Engineer: A phenylalanine on a helix, right beside an aspartate, marks this site on DNA-binding protein inhibitor Id-2-related protein. The target reads: MSLTPELVAELEVLALFPLDSSQEGLKIHQTAAPKHIAAAQRLFDKDLTDQPDGGYLTSLGRDAAQNVQTVLTILREQETA

The starting antibody Fv is: VH: QVQLQQPGAELVRPGASVKLSCKASGYTSNFLVINWFKQRPDQGLEWIGRIEAYSGEAHYNQKFKDKAILTVDRSSSTAYMQLSSLTSEDSAVYYCTRWVVPEETYSWVGYWGQGTSVTVSS VL: DVVMTQTPLSLPVSLGDQASISCRSSQTLLSSAGDNYLHWYLQKPGQSPKLLIYKASNRASGVPDRFSGSGSGTDFTLKISRVEAEDLGVYFCSQRLGLSQTFGGGTKLEIK

Folding the sequences together gives this model.
């Protein structure tokens, strides 16, 4: 199974969400890269967020974002500084 | 081939409670999200709320938060809505719905149950 | 809450006529990605609503091409180029720019 450019962009947006506070959301500003603006909307269409430009994660979105951020943390910690 | 199965009718007395079911058949995903709507004879549709099967978390229209309780049995893919303290204003058809965006097409597919007609009468 | 206003409330037609239904929202439904979160449904007598058009202009699977949607922001239109008997019923517009949804009051398409 390969990652499409669309899926990669969705994972990138999920990685931006703050996970240490449910009081914070995310807004993908209209000046962001077009791929991320479109990905934010696809996350909303998939019921992972509460607004097309980000907002707050749903319960499913929080789980997805947490998993994405955990994987990225592990991969980045294996990098040589 | 996803179907949302709802009982056709419920006859209940004022002041009682009723629990309506919505079974998602032909669908095996763990990521069921179900929305509920009320439609009275004047043809208005009102959103009641939604529930995520993954967490059991529900979000409500403020108008209905003291009237409806949404729950889900993830193992049977069945969502429930309990309506309490029933009055004649609660007589309506209640629908459950599910929307999906298939990955390959990104076209929305909307599934609606057949609706449950709730009649509150003495 | 986003208020949805439909006109007309009743639309009598002859079979084969063109029909046009208007929907107006109290807030813009246009997303940053350029999509309008405005949807159209048809409810035939005795049936549940069925999705016709999503995101203002996209036909749902199985919907004939005589149905078309247009508009952006706050003003939207559903057109039926040649009305058939199976098209009769009540049409609703709705918005879903967040987790909640609101509906217009409906337009009954009926025979003159």
């Amino acid at each position: 199974m390969s990652l499409t450019p669309e899926l990669v962009a969705e994972l990138e947006v999920l990685a931006l969400f703050p996970l240490d506070s449910s009081q914070e959301g995310l807004k993908i500003h209209q000046t962001a890269a077009p791929k991320h603006i479109a990905a934010a909307q696809r996350l909303f269409d998939k019921d992972l967020t509460d607004q097309p430009d980000g907002g707050y994660l749903t319960s499913l979105g929080r789980d997805a974002a947490q998993n994405v951020q955990t994987v990225l943390t592990i991969l980045r910690e294996q990098e040589t500084a | 081939q996803v179907q949302l199965q709802q009982p056709g009718a419920e006859l209940v007395r004022p002041g009682a409670s009723v629990k309506l079911s919505c079974k998602a058949s032909g669908y095996t995903s763990n990521f069921l999200v179900i929305n509920w709507f009320k439609q009275r004879p004047d043809q208005g549709l009102e959103w009641i709320g939604r529930i995520e099967a993954y967490s059991g978390e529900a979000h409500y229209n403020q108008k209905f938060k003291d009237k409806a309780i949404l729950t889900v049995d993830r193992s049977s893919s069945t969502a429930y809505m309990q309506l309490s303290s029933l009055t004649s204003e609660d007589s309506a058809v209640y629908y459950c719905t599910r929307w999906v965006v298939p990955e390959e097409t990104y076209s929305w597919v909307g599934y609606w149950g057949q609706g449950t007609s709730v009649t509150v009468s003495s | 809450d986003v208020v949805m206003t439909q006109t007309p409330l009743s639309l009598p037609v002859s079979l084969g006529d063109q029909a046009s239904i208007s929907c107006r929202s109290s807030q813009t439904l246009l997303s940053s990605a350029g999509d309008n979160y405005l949807h159209w449904y048809l409810q035939k007598p005795g049936q549940s609503p069925k999705l016709l058009i999503y995101k203002a202009s996209n036909r749902a699977s199985g919907v004939p091409d005589r149905f078309s949607g247009s508009g952006s922001g706050t003003d939207f239109t559903l057109k039926i180029s040649r009305v058939e008997a199976e098209d009769l019923g009540v049409y609703f517009c709705s918005q879903r720019l967040g987790l909640s949804q609101t509906f217009g009051g409906g337009t009954k398409l009926e025979i003159k």

Analyst: That is Phe44, beside Asp45. Target residues go unprefixed, H: and L: mark the antibody's heavy and light chains, and numbering runs sequentially along each chain. Every structure and outcome here is a computed prediction, untested by experiment.

Engineer: The first round pairs H:Val33Arg with H:Glu103Ile. The valine grazes Asp47 and the glutamate grazes Leu7. Does binding improve?

Analyst: No, it is predicted to be far worse, so the start remains the incumbent. No reliable pose emerges. Arginine might suit Asp47 in charge yet be too bulky here, though either swap could be responsible.

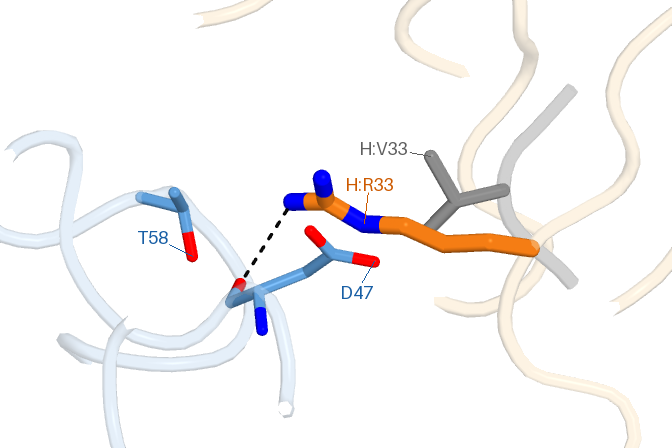
H:Val33Arg near Asp47 and Thr58, with the old side chain gray, the new one orange and target residues blue. Dashes in these pictures mark polar contacts in a single prediction; the text counts only contacts that most of the models share.

Engineer: L:Ser31 hydrogen-bonds to Gln41, and both it and L:Leu97 rest against Pro52. Do L:Ser31Asn and L:Leu97Val cost affinity?

Analyst: Yes, predicted affinity falls sharply. The variant cannot be placed with confidence. Asparagine may crowd the serine's niche, or the shorter valine may fall short of Pro52.

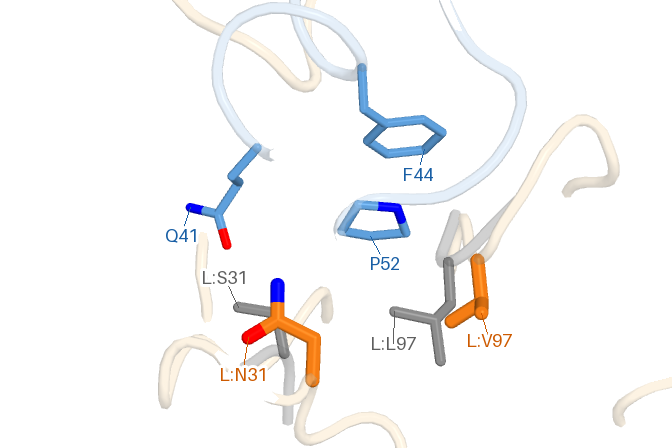
L:Ser31Asn and L:Leu97Val laid onto the earlier pose, with Gln41, Phe44 and Pro52.

Engineer: H:Glu52 touches Ser59 and hydrogen-bonds to the backbone of Ser59 and Leu60. H:Tyr54 lies against Leu60 and Asp63, hydrogen-bonding to the latter. How do H:Glu52Ile and H:Tyr54Trp stack up?

Analyst: Far behind the incumbent in predicted binding, with no dependable pose. Isoleucine cannot make those backbone bonds and tryptophan is bulkier than tyrosine, so either could spoil the fit.

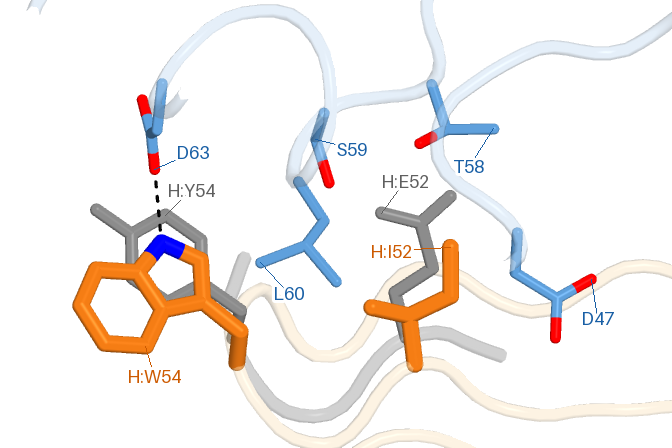
H:Glu52Ile and H:Tyr54Trp near Ser59, Leu60 and Asp63.

Engineer: Suppose the incumbent acquires H:Glu52Ser, at that same backbone-binding position, and H:Val101Tyr, where valine touches Asp45. Which way does binding move?

Analyst: It is expected to stay flat, so the incumbent stands. The pose shifts: the serine meets Asp47, while the tyrosine hydrogen-bonds to Gln41 and lies against Arg42 and Asp45. The bonds from L:Ser31 to Gln41 and H:Glu57 to Ser59 disappear, so gains may simply offset losses.

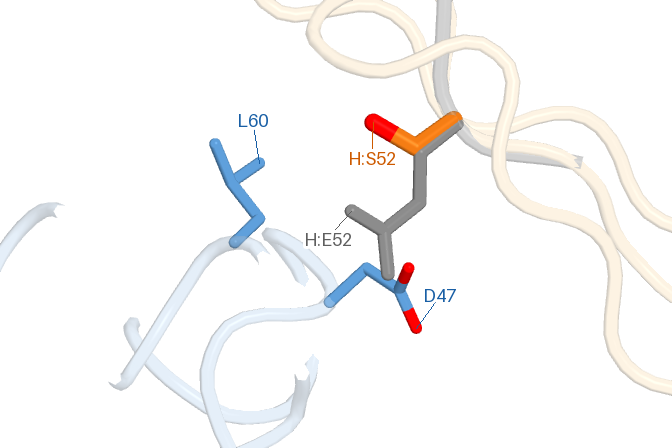
H:Glu52Ser near Asp47 and Leu60, with the old binder laid onto the new pose.

Engineer: L:Ser32 only brushes Ile37 and Asp53, and L:Leu97 sits on Pro52. Is binding better with L:Ser32Leu and L:Leu97Met?

Analyst: Yes, far better by prediction, and this becomes the incumbent. The leucine packs against His29 and Asp53, while methionine keeps the Pro52 contact. A larger nonpolar side chain plausibly fills space that serine leaves open, though the swaps share the credit.

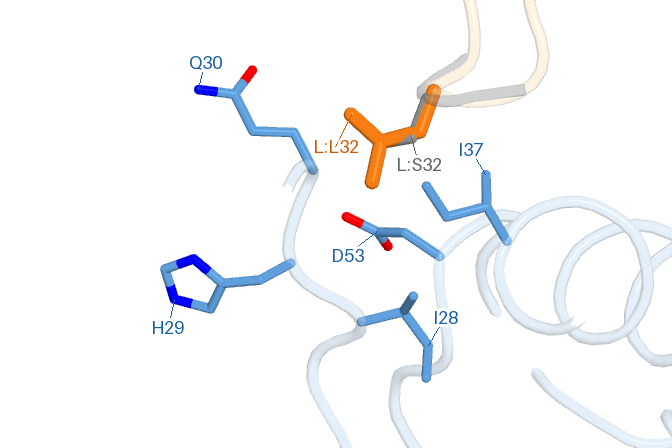
L:Ser32Leu among Ile28, His29, Gln30, Ile37 and Asp53.

Engineer: Next come H:Pro102Arg and L:Tyr37Leu. The proline has no lasting contact, but the tyrosine covers Gln41, Phe44, Asp45 and Pro52, hydrogen-bonding to Gln41 and Asp45. Is affinity lost?

Analyst: No, modelled affinity is preserved, and the incumbent stays. Leucine retains only Pro52, and the arginine finds no steady partner. Elsewhere H:Glu103 forms a salt bridge with Lys46 and H:Val33 meets Asp47, which may compensate.

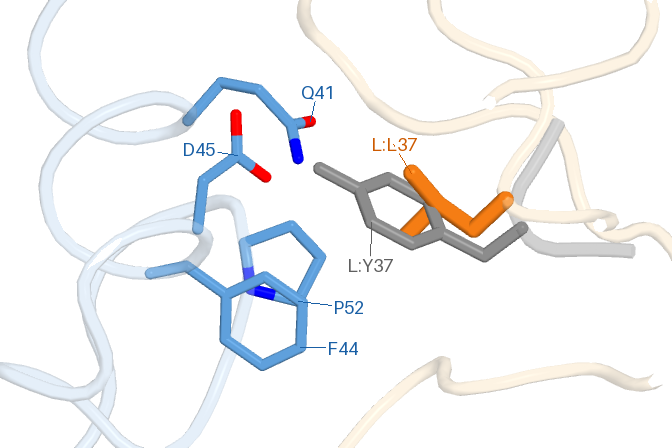
L:Tyr37Leu with Gln41, Phe44, Asp45 and Pro52.

Engineer: H:Arg50 and L:Arg96 both form salt bridges with Asp47. Where does a variant with H:Arg50Ala and L:Arg96Asn stand?

Analyst: Far behind, according to the prediction, and without a convincing pose. Removing both positive charges probably leaves Asp47 unpartnered, though this does not show which arginine matters more.

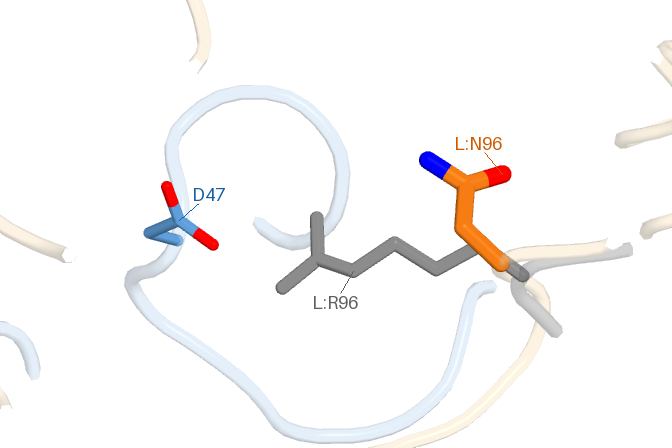
L:Arg96Asn laid onto the earlier pose, beside Asp47.

Engineer: L:Ser31 holds Gln41 and Pro52, and L:Leu32 touches His29 and Asp53. Where would L:Ser31Arg with L:Leu32Phe take binding?

Analyst: Steeply downward, most likely. No trustworthy pose is found. Enlarging both neighbours may overfill the space between this loop and the target.

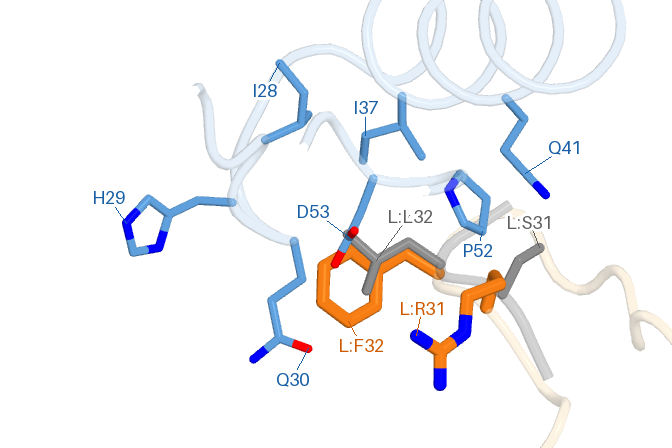
L:Ser31Arg and L:Leu32Phe near His29, Gln41, Pro52 and Asp53.

Engineer: In the heavy chain, neither H:Leu32 nor H:Gly110 steadily touches the target. Do H:Leu32Tyr and H:Gly110His improve binding?

Analyst: Yes, predicted binding is better, and the incumbent takes both. Neither new residue makes a steady contact. H:Val33 gains Asp47 and H:Glu103 bridges to Lys46, while H:Tyr54 lets go of Asp63. The swaps may reshape the loops, but the contacts alone do not explain the gain.

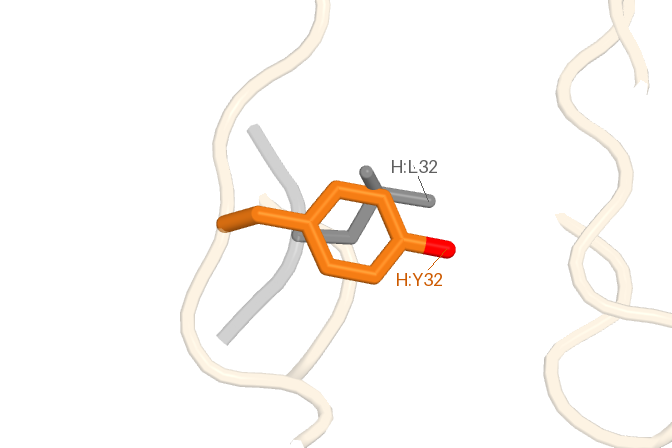
H:Leu32Tyr, with no target residue close enough to draw.

Engineer: L:Ser31 still bonds to Gln41 and touches Pro52, and L:Lys55 forms a salt bridge with Asp45. Do L:Ser31Leu and L:Lys55Asn weaken binding?

Analyst: Yes, computed affinity drops a long way. Leucine touches Gln41 and Pro52 but cannot hydrogen-bond, and asparagine loses hold of Asp45. The bridge to Lys46 also goes. Stripping polar partners from this helix is a likely cause.

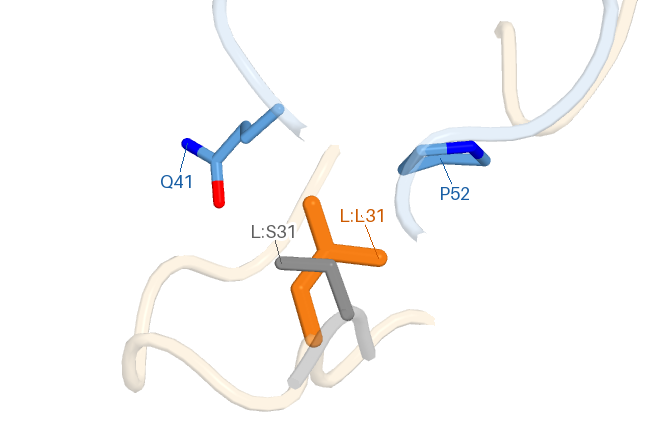
L:Ser31Leu with Gln41 and Pro52.

Engineer: H:Phe31 leans on Leu60, and H:Arg50 now only skims Asp47 and Thr58. How do H:Phe31Tyr and H:Arg50Phe compare with the incumbent?

Analyst: They fall far behind in predicted binding. Tyrosine keeps Leu60, phenylalanine finds no stable contact, and the pose shifts, breaking the Lys46 bridge. The arginine may supply useful charge or support even with little direct contact, though the added hydroxyl could also be at fault.

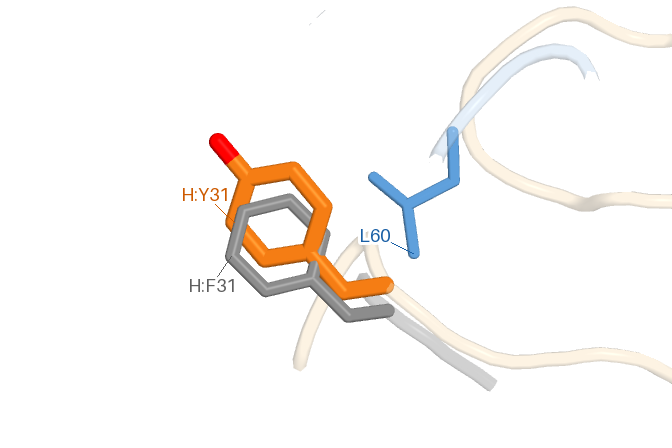
H:Phe31Tyr beside Leu60.

Engineer: Imagine H:Ser55Asp, where serine just reaches Ser59, together with L:Ser31Gly, at the Gln41 and Pro52 contact. Which direction does binding go?

Analyst: Far downward, the prediction says. Aspartate hydrogen-bonds to Ser59, H:Tyr54 regains Asp63 and H:Glu57 bridges to Arg62. Yet glycine has no steady contact, L:Leu32 loses Asp53 and L:Tyr37 no longer packs against Asp45. A loosened light-chain loop may outweigh the heavy chain's new bonds.

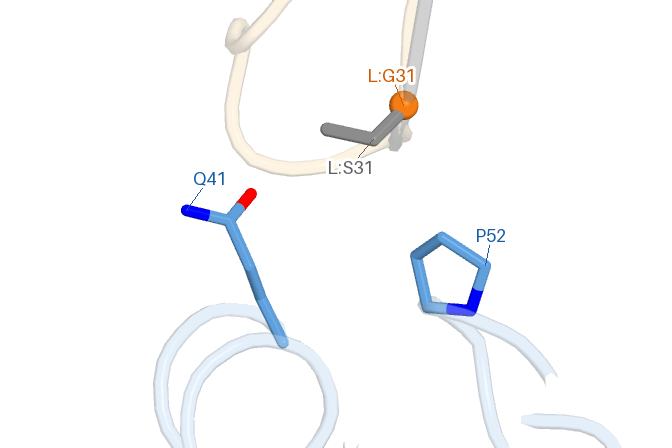
L:Ser31Gly with Gln41 and Pro52.

Engineer: H:Ser55 grazes Ser59, and L:Met97 rests on Pro52. Does the antibody bind better with H:Ser55Pro and L:Met97Ile?

Analyst: No, it is predicted to bind worse. Proline packs against Ser59 and isoleucine keeps Pro52, but the Lys46 bridge vanishes. Proline's rigid backbone or isoleucine's branching may fit less well, though the contacts leave the cause unclear.

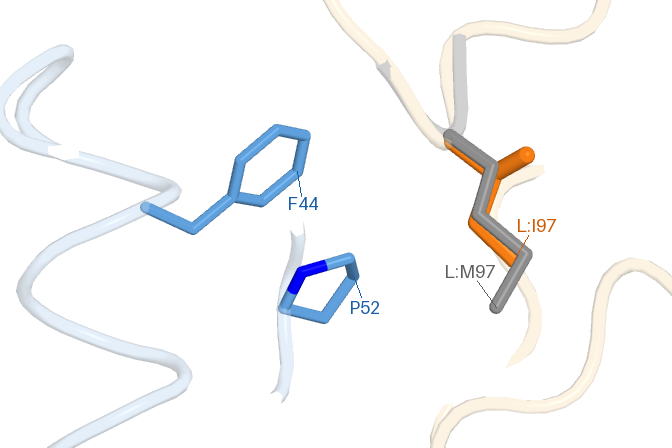
L:Met97Ile near Phe44 and Pro52.

Engineer: H:Tyr54 touches Leu60, while H:Glu103 bridges to Lys46 but sits near the like-charged Glu10. Do H:Tyr54Arg and H:Glu103Lys sacrifice affinity?

Analyst: No, expected affinity is about the same, and the incumbent holds. Arginine trades Leu60 for a salt bridge with Asp63. Lysine has no steady contact, shedding both the attraction and the repulsion. These exchanges may roughly cancel.

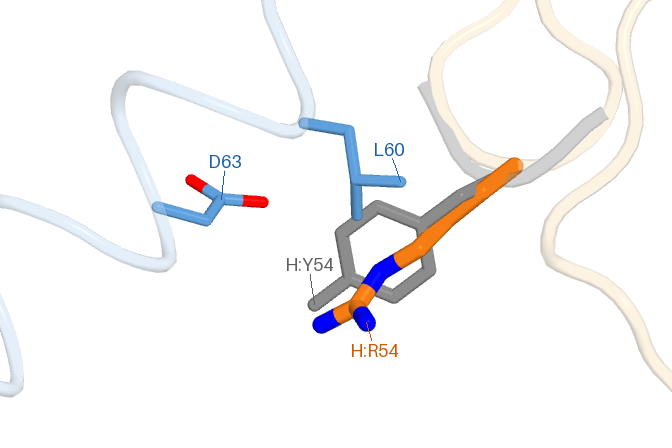
H:Tyr54Arg with Leu60 and Asp63.

Engineer: L:Tyr37 spans Gln41, Phe44, Asp45 and Pro52, hydrogen-bonding to Asp45, and L:Gly98 brushes Phe44 and Asp50. How do L:Tyr37Arg and L:Gly98Asn fare?

Analyst: Far behind the incumbent in predicted binding, with no credible pose. Since leucine is tolerated at L:37, the trouble may be a charge against nonpolar Phe44 and Pro52, or a side chain where only glycine fits.

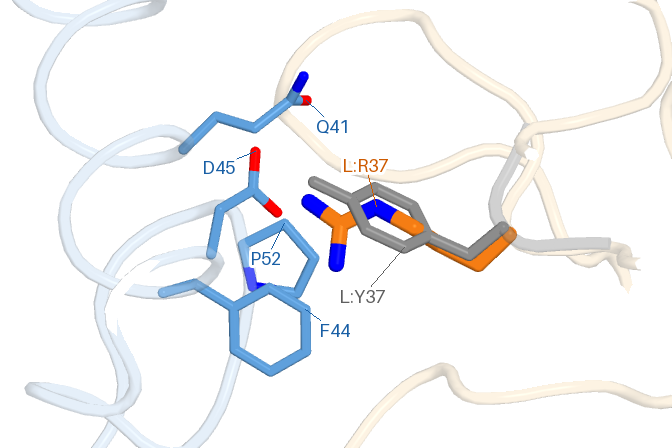
L:Tyr37Arg laid onto the earlier pose, with Gln41, Phe44, Asp45 and Pro52.

Engineer: Which design comes out best overall?

Analyst: The one carrying L:Ser32Leu, L:Leu97Met, H:Leu32Tyr and H:Gly110His. It is predicted to bind far better than the start, with moderate confidence in its interface: VH: QVQLQQPGAELVRPGASVKLSCKASGYTSNFYVINWFKQRPDQGLEWIGRIEAYSGEAHYNQKFKDKAILTVDRSSSTAYMQLSSLTSEDSAVYYCTRWVVPEETYSWVHYWGQGTSVTVSS VL: DVVMTQTPLSLPVSLGDQASISCRSSQTLLSLAGDNYLHWYLQKPGQSPKLLIYKASNRASGVPDRFSGSGSGTDFTLKISRVEAEDLGVYFCSQRMGLSQTFGGGTKLEIK

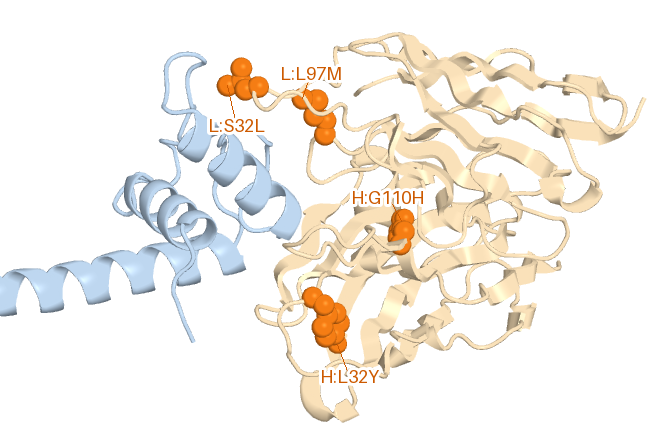
The final complex, target pale blue and binder pale orange, with side chains that differ from the start as orange spheres.

Engineer: So what does this target want from a binder?

Analyst: The predictions favor nonpolar packing bordered by polar partners. Pro52 takes L:Met97 and L:Tyr37, which also covers Phe44, while L:Leu32 ends up against Gln30 and Asp53. Gln41 receives hydrogen bonds from L:Ser31 and L:Asp35. Acidic Asp45 and Asp47 suit the positive L:Lys55 and L:Arg96, with H:Arg50 nearby. On the heavy chain, H:Phe31 and H:Tyr54 cover Leu60, H:Glu52 and H:Glu57 bond around Ser59, and the bulkier H:Tyr32 and H:His110 appear to help indirectly.

Because the swaps come in pairs, individual verdicts remain inferences. H:52, H:54, H:103 and L:37 each tolerate a replacement in one pairing. The predictions discourage removing the positive charges facing Asp45 and Asp47, putting arginine against Phe44 and Pro52, and above all replacing the small, polar L:Ser31, since every variant that does so fares far worse.